The starting design is a 71-residue minibinder that lays two helices along a helical stretch of an ATPase from Pyrobaculum.

Target sequence: MDIGLYMLKIEEILKKLEEVDKAVKSADEVKMKALALSDQISRKYSDEIVKKIEEIVNNAVVNYKKNAAEEAKKQAEKILQNAEERGRKILQRYQERRGELVSRALAILNI

Starting binder: NSSSSSSGGGSAAEQAAEGRIESLTDALFKPLLKELAVILEKKMGKAGKELLAKNVDPLRKFFREFAAKAQ

The two are predicted to dock like this:
Amino acid sequence: MDIGLYMLKIEEILKKLEEVDKAVKSADEVKMKALALSDQISRKYSDEIVKKIEEIVNNAVVNYKKNAAEEAKKQAEKILQNAEERGRKILQRYQERRGELVSRALAILNI
Amino acid sequence: NSSSSSSGGGSAAEQAAEGRIESLTDALFKPLLKELAVILEKKMGKAGKELLAKNVDPLRKFFREFAAKAQ
């Protein structure tokens, strides 16, 4: 067996092992960079979603308060208008039946 | 205080509305009492005013019922 050929095979094997070691280290670096990039994108995406949700909620709350205030105002006006109408009816009845009121009050007093 | 469930949903507008009706009712009851006092004093003198004073509560109840029938 030629010693020169054997020594050439050993050098070739060692060179390939060195190439594999460099490839593994390079693959580890790419993996670590990819994980860091994935984490960065995930955090940015989550922050954007949270910001959009907060905006939607804030807008919904503002619109709800505006609509509720407007509805409460309309109902308050209706209630007060009905009370004014009731008051006018009481006053009108008092004026129309004042003599009857006095007579019935005197009857309660046994006069 | 027994008005919890029926008045518990009351708004400021409902309280203001009921207050207006109560104030009007009381404002109309005072002239009625004055007119009765004049009539009774003219008919019965001092005894008429005493009779009126003894019966203010029944008269107020009667007048509140009269006002409540105005719808």
């Amino acid at each position: 067996m030629d010693i020169g050929l054997y020594m050439l095979k050993i050098e070739e094997i060692l060179k390939k092992l060195e190439e594999v070691d460099k490839a593994v280290k390079s693959a580890d670096e790419v993996k670590m960079k990819a994980l860091a990039l994935s984490d960065q994108i995930s955090r940015k995406y989550s922050d954007e979603i949270v910001k959009k949700i907060e905006e939607i909620v804030n807008n919904a709350v503002v619109n709800y308060k505006k609509n509720a205030a407007e509805e409460a105002k309309k109902q308050a006006e209706k209630i007060l208008q009905n009370a004014e109408e009731r008051g006018r009816k009481i006053l009108q009845r008092y004026q129309e039946r004042r003599g009857e009121l006095v007579s019935r009050a005197l009857a309660i007093l046994n006069i | 205080n027994s008005s919890s469930s029926s008045s518990g949903g009351g708004s400021a507008a409902e309280q203001a509305a009921e207050g207006r009706i109560e104030s009007l009712t009381d404002a109309l009851f005072k002239p009625l009492l004055k007119e009765l006092a004049v009539i009774l004093e003219k008919k019965m003198g001092k005894a008429g005013k005493e009779l009126l004073a003894k019966n203010v509560d029944p008269l107020r109840k009667f007048f509140r019922e009269f006002a409540a029938k105005a719808q």

Residues are the binder's unless marked as the target's. Helix 1 runs the length of the site, from A13 against target A76 and I79, through L24 and L28 near target I90 and Y94, to M44 against target I111. Along the way, R20 and E35 form salt bridges with target E84 and R98. Helix 2 runs back, placing L59, F62, F63 and F66 against the surface between target L109 and R93.

All structures and binding outcomes here come from a predictive model, and none is measured. Each candidate is made from, and compared with, the working design, meaning the best one so far.

## Candidate 1: I21G/E35R

The predicted annotation for I21G/E35R is affinity-reducing. In the starting design, I21 packs against target R86 and I90, and E35 pairs with target R98. The candidate has no reliable pose, so its contacts are unknown. Glycine removes a packing side chain and arginine sets like charges together, so either could be responsible. The starting design stays.

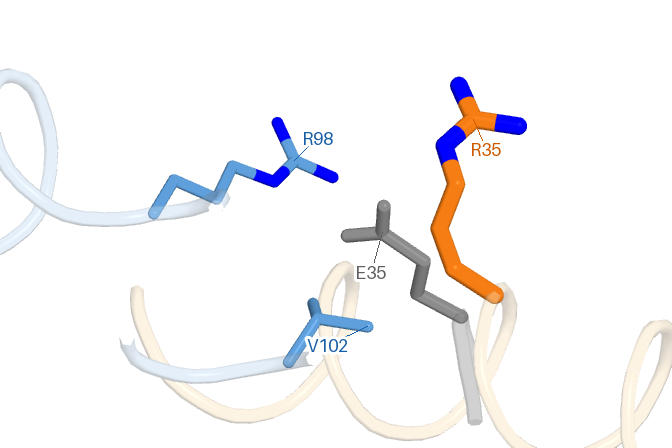
E35R near target R98 and V102, overlaid on the earlier design's pose, with the old side chain gray, the new one orange and target residues blue. The close-ups each come from a single predicted structure, whose polar contacts are dashed; the text follows the consensus of the predictions, so the two can differ.

## Candidate 2: P31L

In this model, P31L appears to leave the binder far better at binding the target. Proline and leucine both only graze target Y94, so contacts do not explain the gain. Position 31 lies within helix 1, where proline cannot donate a backbone hydrogen bond, and replacing it plausibly steadies the helix. P31L enters the working design.

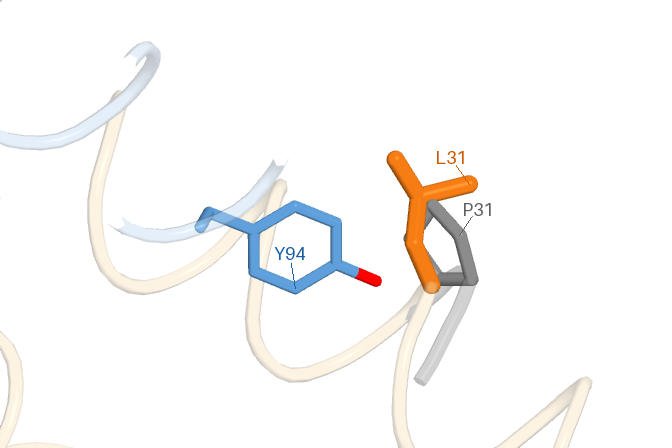
P31L beside target Y94.

## Candidate 3: A17P

A17P likely disfavors complex formation, according to the prediction. A17 lightly touches target I79, L80 and A83. Proline packs more closely on target I79 and L80, but A13, a turn earlier, loses its hold on target A76 and I79. This suggests that proline distorts the beginning of helix 1, and the substitution is dropped.

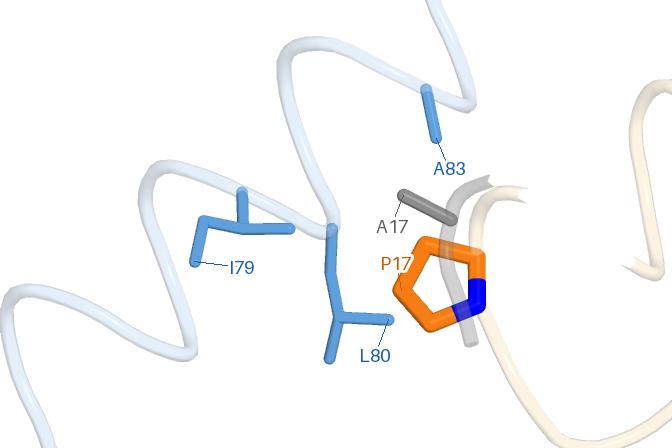
A17P with target I79, L80 and A83.

## Candidate 4: A17V/E35P

With A17V/E35P on the binder, predicted binding falls far below that of the working design. The model cannot place this candidate with confidence. Proline removes the acid that pairs with target R98 and packs on target V102, and it interrupts helix 1. Valine, at the lightly touching position 17, is also a poorer helix former than alanine. Their effects cannot be separated, and neither is kept.

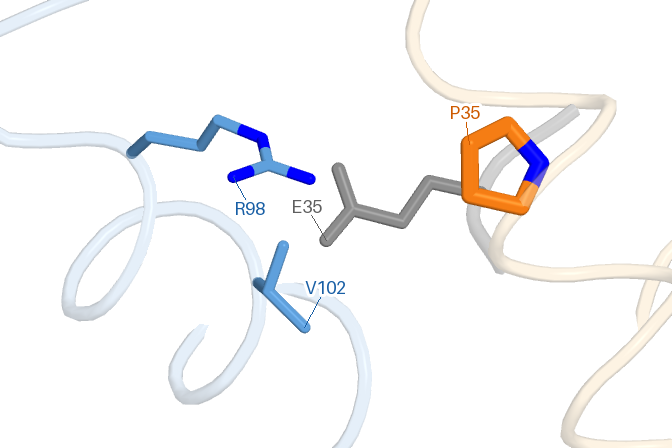
E35P near target R98 and V102, overlaid on the earlier design's pose.

## Candidate 5: L24I/L28V

L24I/L28V is annotated as affinity-reducing in the model. I24 still meets target G87 but loses leucine's contact with target I90, while V28 stays on target L91 and Y94. On helix 2, F63 and F66 lose target Y94 and R97, respectively. R20 gains a salt bridge with target E84 and I21 reaches target A83, evidently without compensating. Side chains that branch next to the backbone may fit this central patch less well, and both leucines stay.

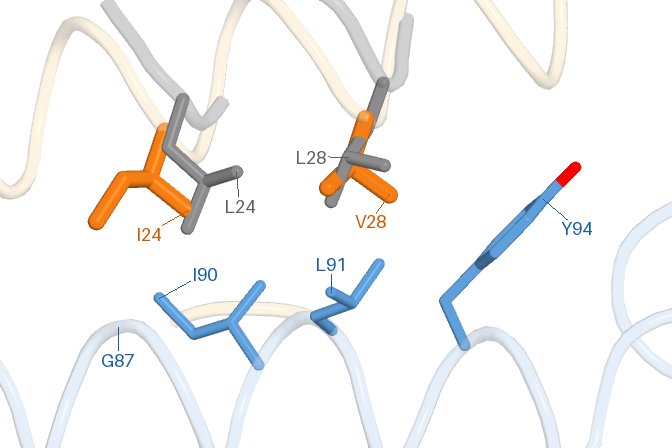
L24I and L28V against target G87, I90, L91 and Y94.

## Candidate 6: A16R

A16R appears to leave the modelled binder no better or worse at binding the target. Alanine just brushes target L80, whereas arginine packs against it, presumably through its aliphatic stem. An added contact at this margin seems to be worth little, and A16 stays.

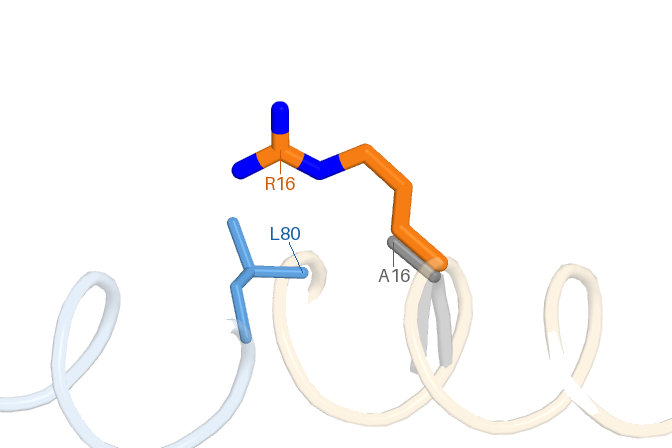
A16R beside target L80.

## Candidate 7: L28M

L28M is predicted to strongly disfavor complex formation. Methionine keeps leucine's contacts with target L91 and Y94 and adds target I90, so the contacts alone do not account for the loss. One possibility is that this spot needs leucine's particular shape, which neither flexible methionine nor the shorter valine tried earlier reproduces. L28 is retained.

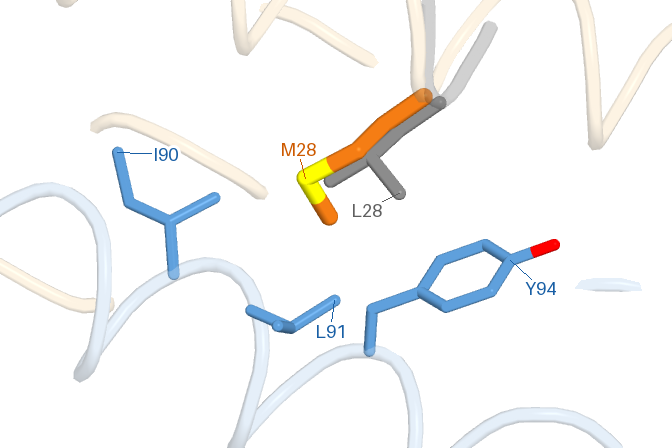
L28M against target I90, L91 and Y94.

## Candidate 8: E35D

E35D on the binder leaves computed binding about level with the working design. The shorter acid keeps the salt bridge with target R98 but no longer packs on target V102. Meanwhile, L32 picks up target V102 and L40 meets target L106. Either acid seems able to serve here, and E35 stays.

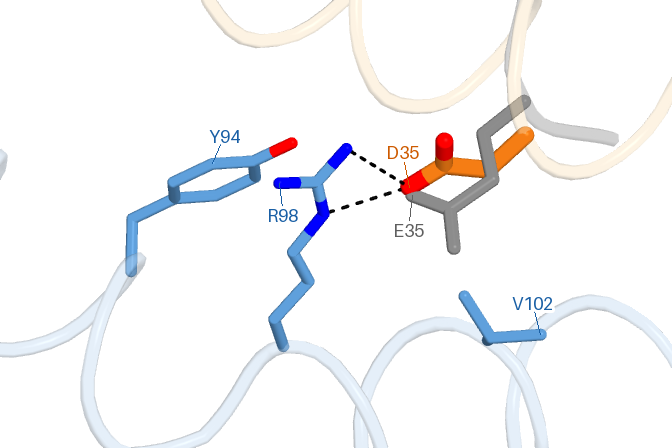
E35D with target Y94, R98 and V102.

## Candidate 9: A13Q/E18S

The predicted annotation for A13Q/E18S is strongly affinity-reducing. Glutamine packs on target A76 and I79 as alanine does, but serine gives up the salt bridge between E18 and target R86 and finds no lasting contact. The lost charge pair is a reasonable suspect, though a polar amide on a hydrophobic patch could also be costly. Both substitutions are dropped.

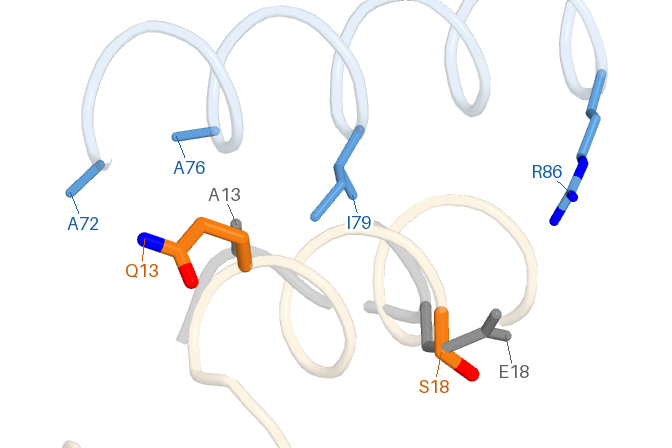
A13Q and E18S with target A72, A76, I79 and R86.

## Candidate 10: I39M

In this model, I39M appears to make the binder worse at binding the target. Isoleucine packs on target L106, and methionine reaches both that residue and target V102. R20 also gains a salt bridge with target E84. These additions do not explain a decline, although ordering a flexible side chain may cost more than its reach returns. I39 stays.

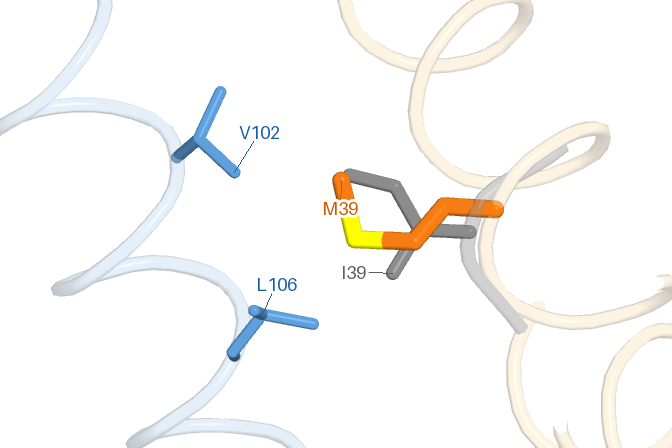
I39M near target V102 and L106, with the old binder overlaid on the new pose.

## Candidate 11: F66T

F66T likely disfavors complex formation by a wide margin in the model. The F66 ring on helix 2 lies against target R93, Y94, R97 and L101, and with threonine no dependable pose emerges. A small polar side chain probably cannot cover this broad surface of arginine stems and hydrophobic groups. F66 is retained.

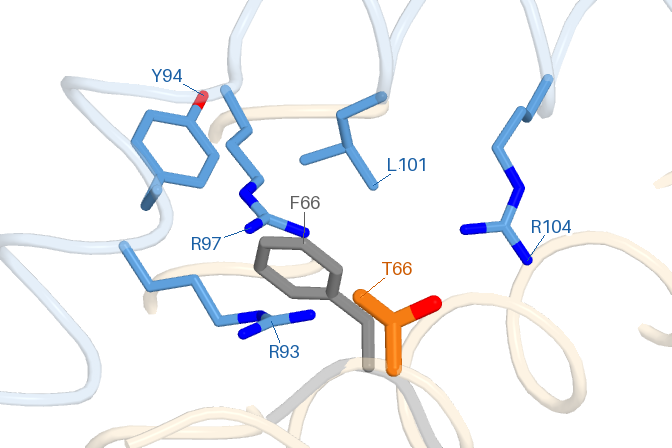
F66T near target R93, Y94, R97, L101 and R104, overlaid on the earlier design's pose.

## Candidate 12: F62W

With F62W on the binder, predicted binding rises above that of the working design. Tryptophan meets the same target residues as phenylalanine, L101, R104, A105 and I108, and its larger ring may cover them more fully. Contacts also shift elsewhere: I21, L32 and L40 gain target A83, V102 and L106, respectively, while F63 loses target L101 and F66 loses target R97. F62W joins P31L in the working design.

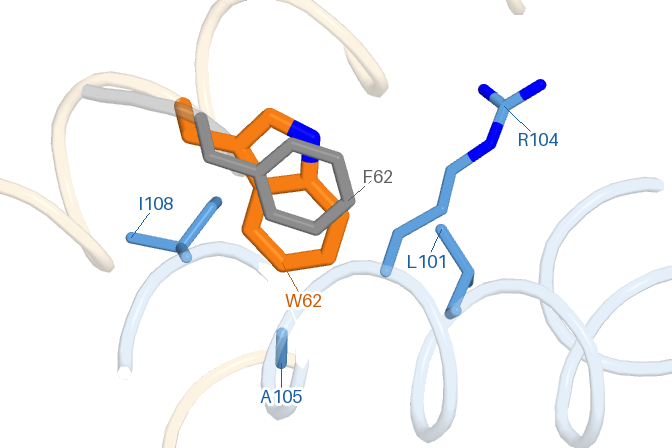
F62W against target L101, R104, A105 and I108.

## Candidate 13: N55W/A67G

N55W/A67G is annotated as strongly affinity-reducing in the model. In the working design, N55 packs on target L109 and A67 on target I90. The candidate's placement is too uncertain to read contacts from. Tryptophan may be too bulky at position 55, or glycine may loosen helix 2 while removing a snug methyl group. Neither is kept.

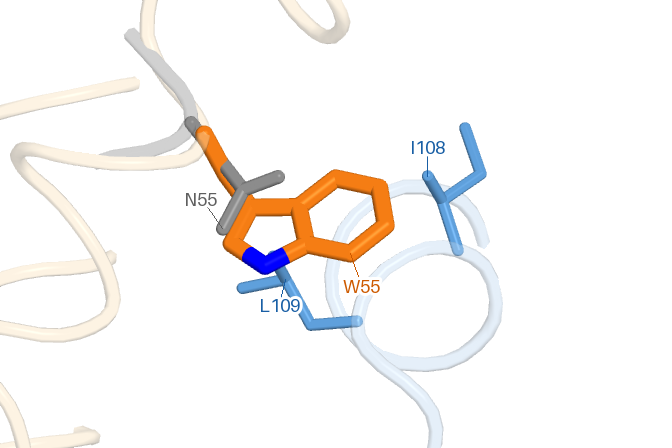
N55W near target I108 and L109.

## Candidate 14: L52F/Q71Y

L52F/Q71Y appears to leave the modelled binder much worse at binding the target. L52 only skims target L109, while Q71, in the terminal loop, hydrogen-bonds to target R86 and packs on target R86 and I90. No trustworthy pose is found for the candidate. Losing the glutamine amide or crowding either spot with a ring could explain the result, and both substitutions are dropped.

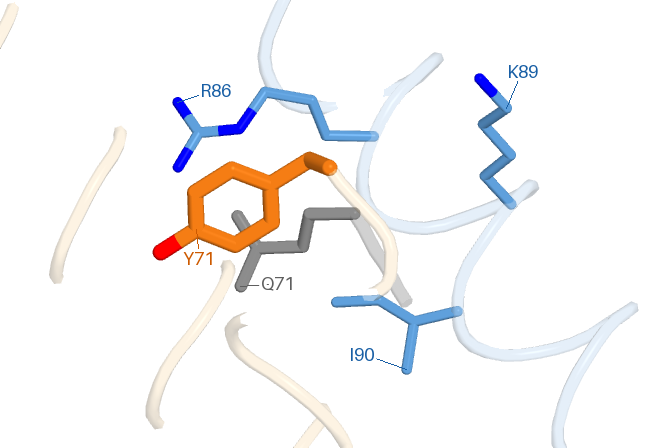
Q71Y near target R86, K89 and I90.

## Candidate 15: G9T/A13V

G9T/A13V is predicted to leave complex formation essentially unaffected. Glycine's faint touch on target A72 gives way to a threonine with no persistent contact. Valine keeps alanine's packing on target A76 and I79 and extends it to target L80. This end of helix 1 seems tolerant of modest added bulk, and the working design is unchanged.

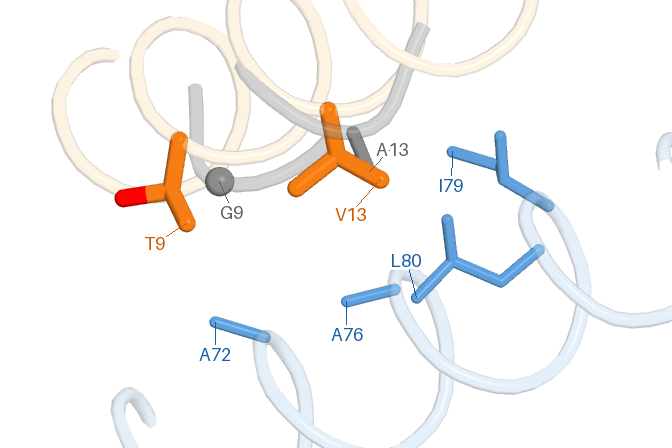
G9T and A13V with target A72, A76, I79 and L80.

## Candidate 16: A13I

A13I on the binder leaves computed binding flat against the working design. Like valine, isoleucine adds target L80 to the contacts with target A76 and I79. Tested alone, it supports the inference that position 13 accepts a larger hydrophobic side chain without profiting from it. A13 stays.

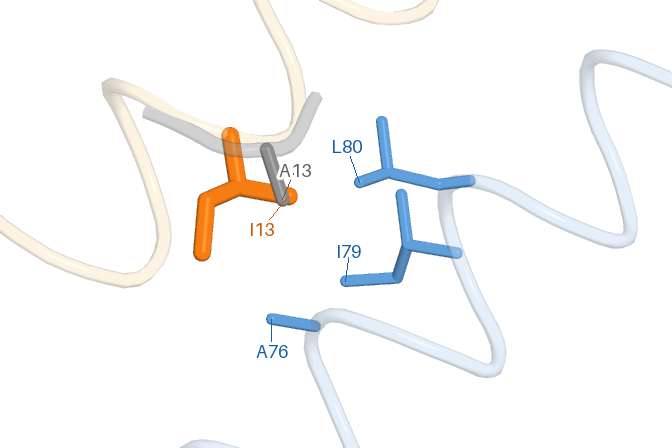
A13I against target A76, I79 and L80.

## Candidate 17: L51F

The predicted annotation for L51F is affinity-neutral. Leucine packs on target I111, and phenylalanine spans both that residue and target L109. However, L40 loses target L106, so the ring may simply trade one hydrophobic contact for another. L51 stays.

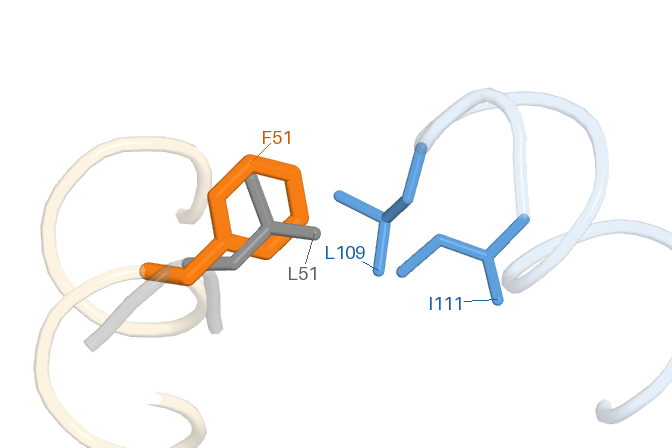
L51F against target L109 and I111.

## Candidate 18: R20M/L31D

In this model, R20M/L31D appears to leave the binder better at binding the target. In the working design, R20 only brushes target L80, and methionine stays similarly loose near target L80 and E84. Where L31 grazes target Y94, D31 packs against it, hydrogen-bonds to it and forms a salt bridge with target R98. L28 and L32 also gain backbone hydrogen bonds with target Y94, and L32 packs on target L101.

This polar network is the likelier source of the gain, though neither substitution is tested alone. It also fits the idea that the earlier benefit at position 31 comes from removing proline. Both substitutions enter the working design.

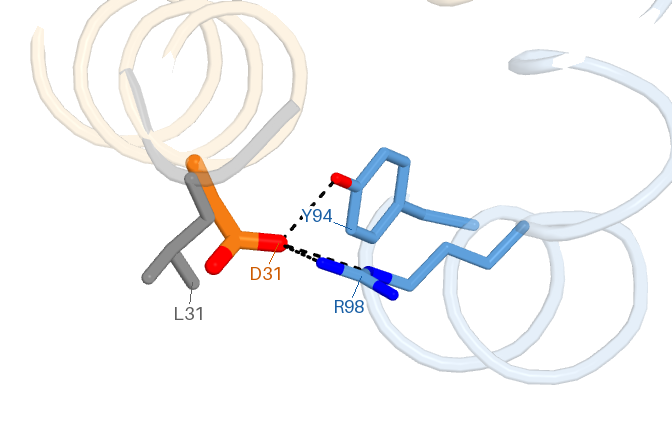
L31D with target Y94 and R98.

## Candidate 19: E35D

E35D, now tried alongside D31, likely leaves modelled complex formation unaffected. Aspartate keeps the salt bridge with target R98 but gives up glutamate's packing on target R98 and V102. D31 gains a backbone hydrogen bond with target R98 and loses its packing on target Y94. Charge again seems to matter more than length at position 35, and E35 stays.

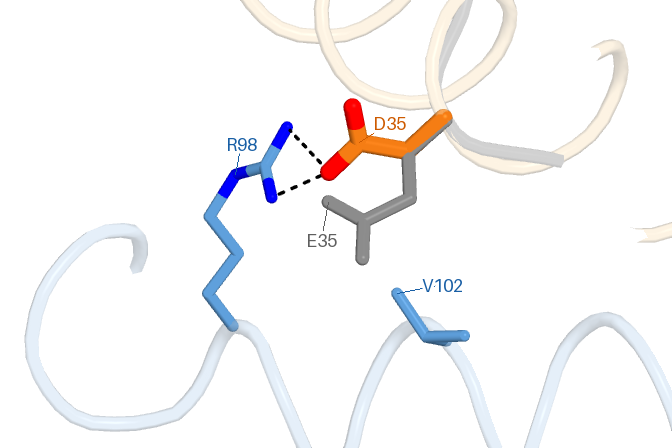
E35D with target R98 and V102.

## The resulting design

Candidate 18 is the best overall, carrying R20M, P31D and F62W relative to the start. It is predicted to bind far better than the starting design, and its interface is modelled with confidence.

Final binder: NSSSSSSGGGSAAEQAAEGMIESLTDALFKDLLKELAVILEKKMGKAGKELLAKNVDPLRKWFREFAAKAQ

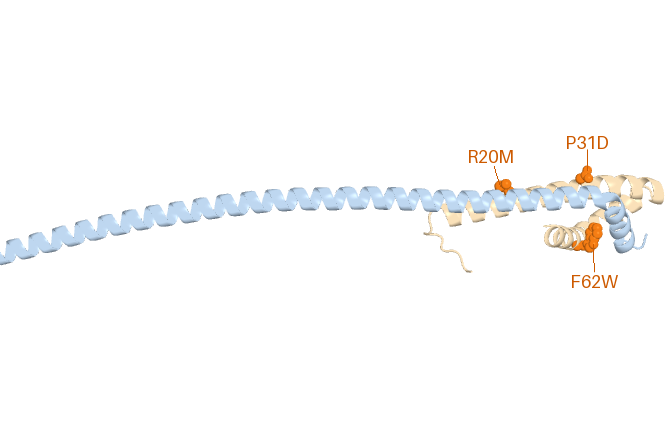
The whole final complex, with the target pale blue, the binder pale orange and side chains that differ from the start as orange spheres.

## What this target wants

The predictions favor a long hydrophobic face on two uninterrupted helices. On helix 1, they favor leucines at 24 and 28 for the patch around target I90, L91 and Y94, and isoleucine at 39 for target L106. On helix 2, they favor large aromatics: tryptophan at 62 against target L101, R104, A105 and I108, and phenylalanine at 66 against target R93, Y94, R97 and L101. L32, L36, L59 and F63 fill out this face, though they are never varied.

Polar contacts complement the packing. The best design places aspartate at 31, engaging target Y94 and R98, and either acid at 35 can pair with target R98. E18 and Q71, both seen contacting target R86, are prudent to keep, although they are only changed in pairs.

The predictions argue against proline within helix 1, methionine at 28 or 39, and a small polar residue at 66. Paired substitutions also cast doubt on glycine at 21 or 67, a positive charge at 35, and added rings at 52, 55 or 71. Extra bulk at 13, 16 or 51 is tolerated but brings no predicted gain, so reaching more of the target is not enough on its own to improve a design.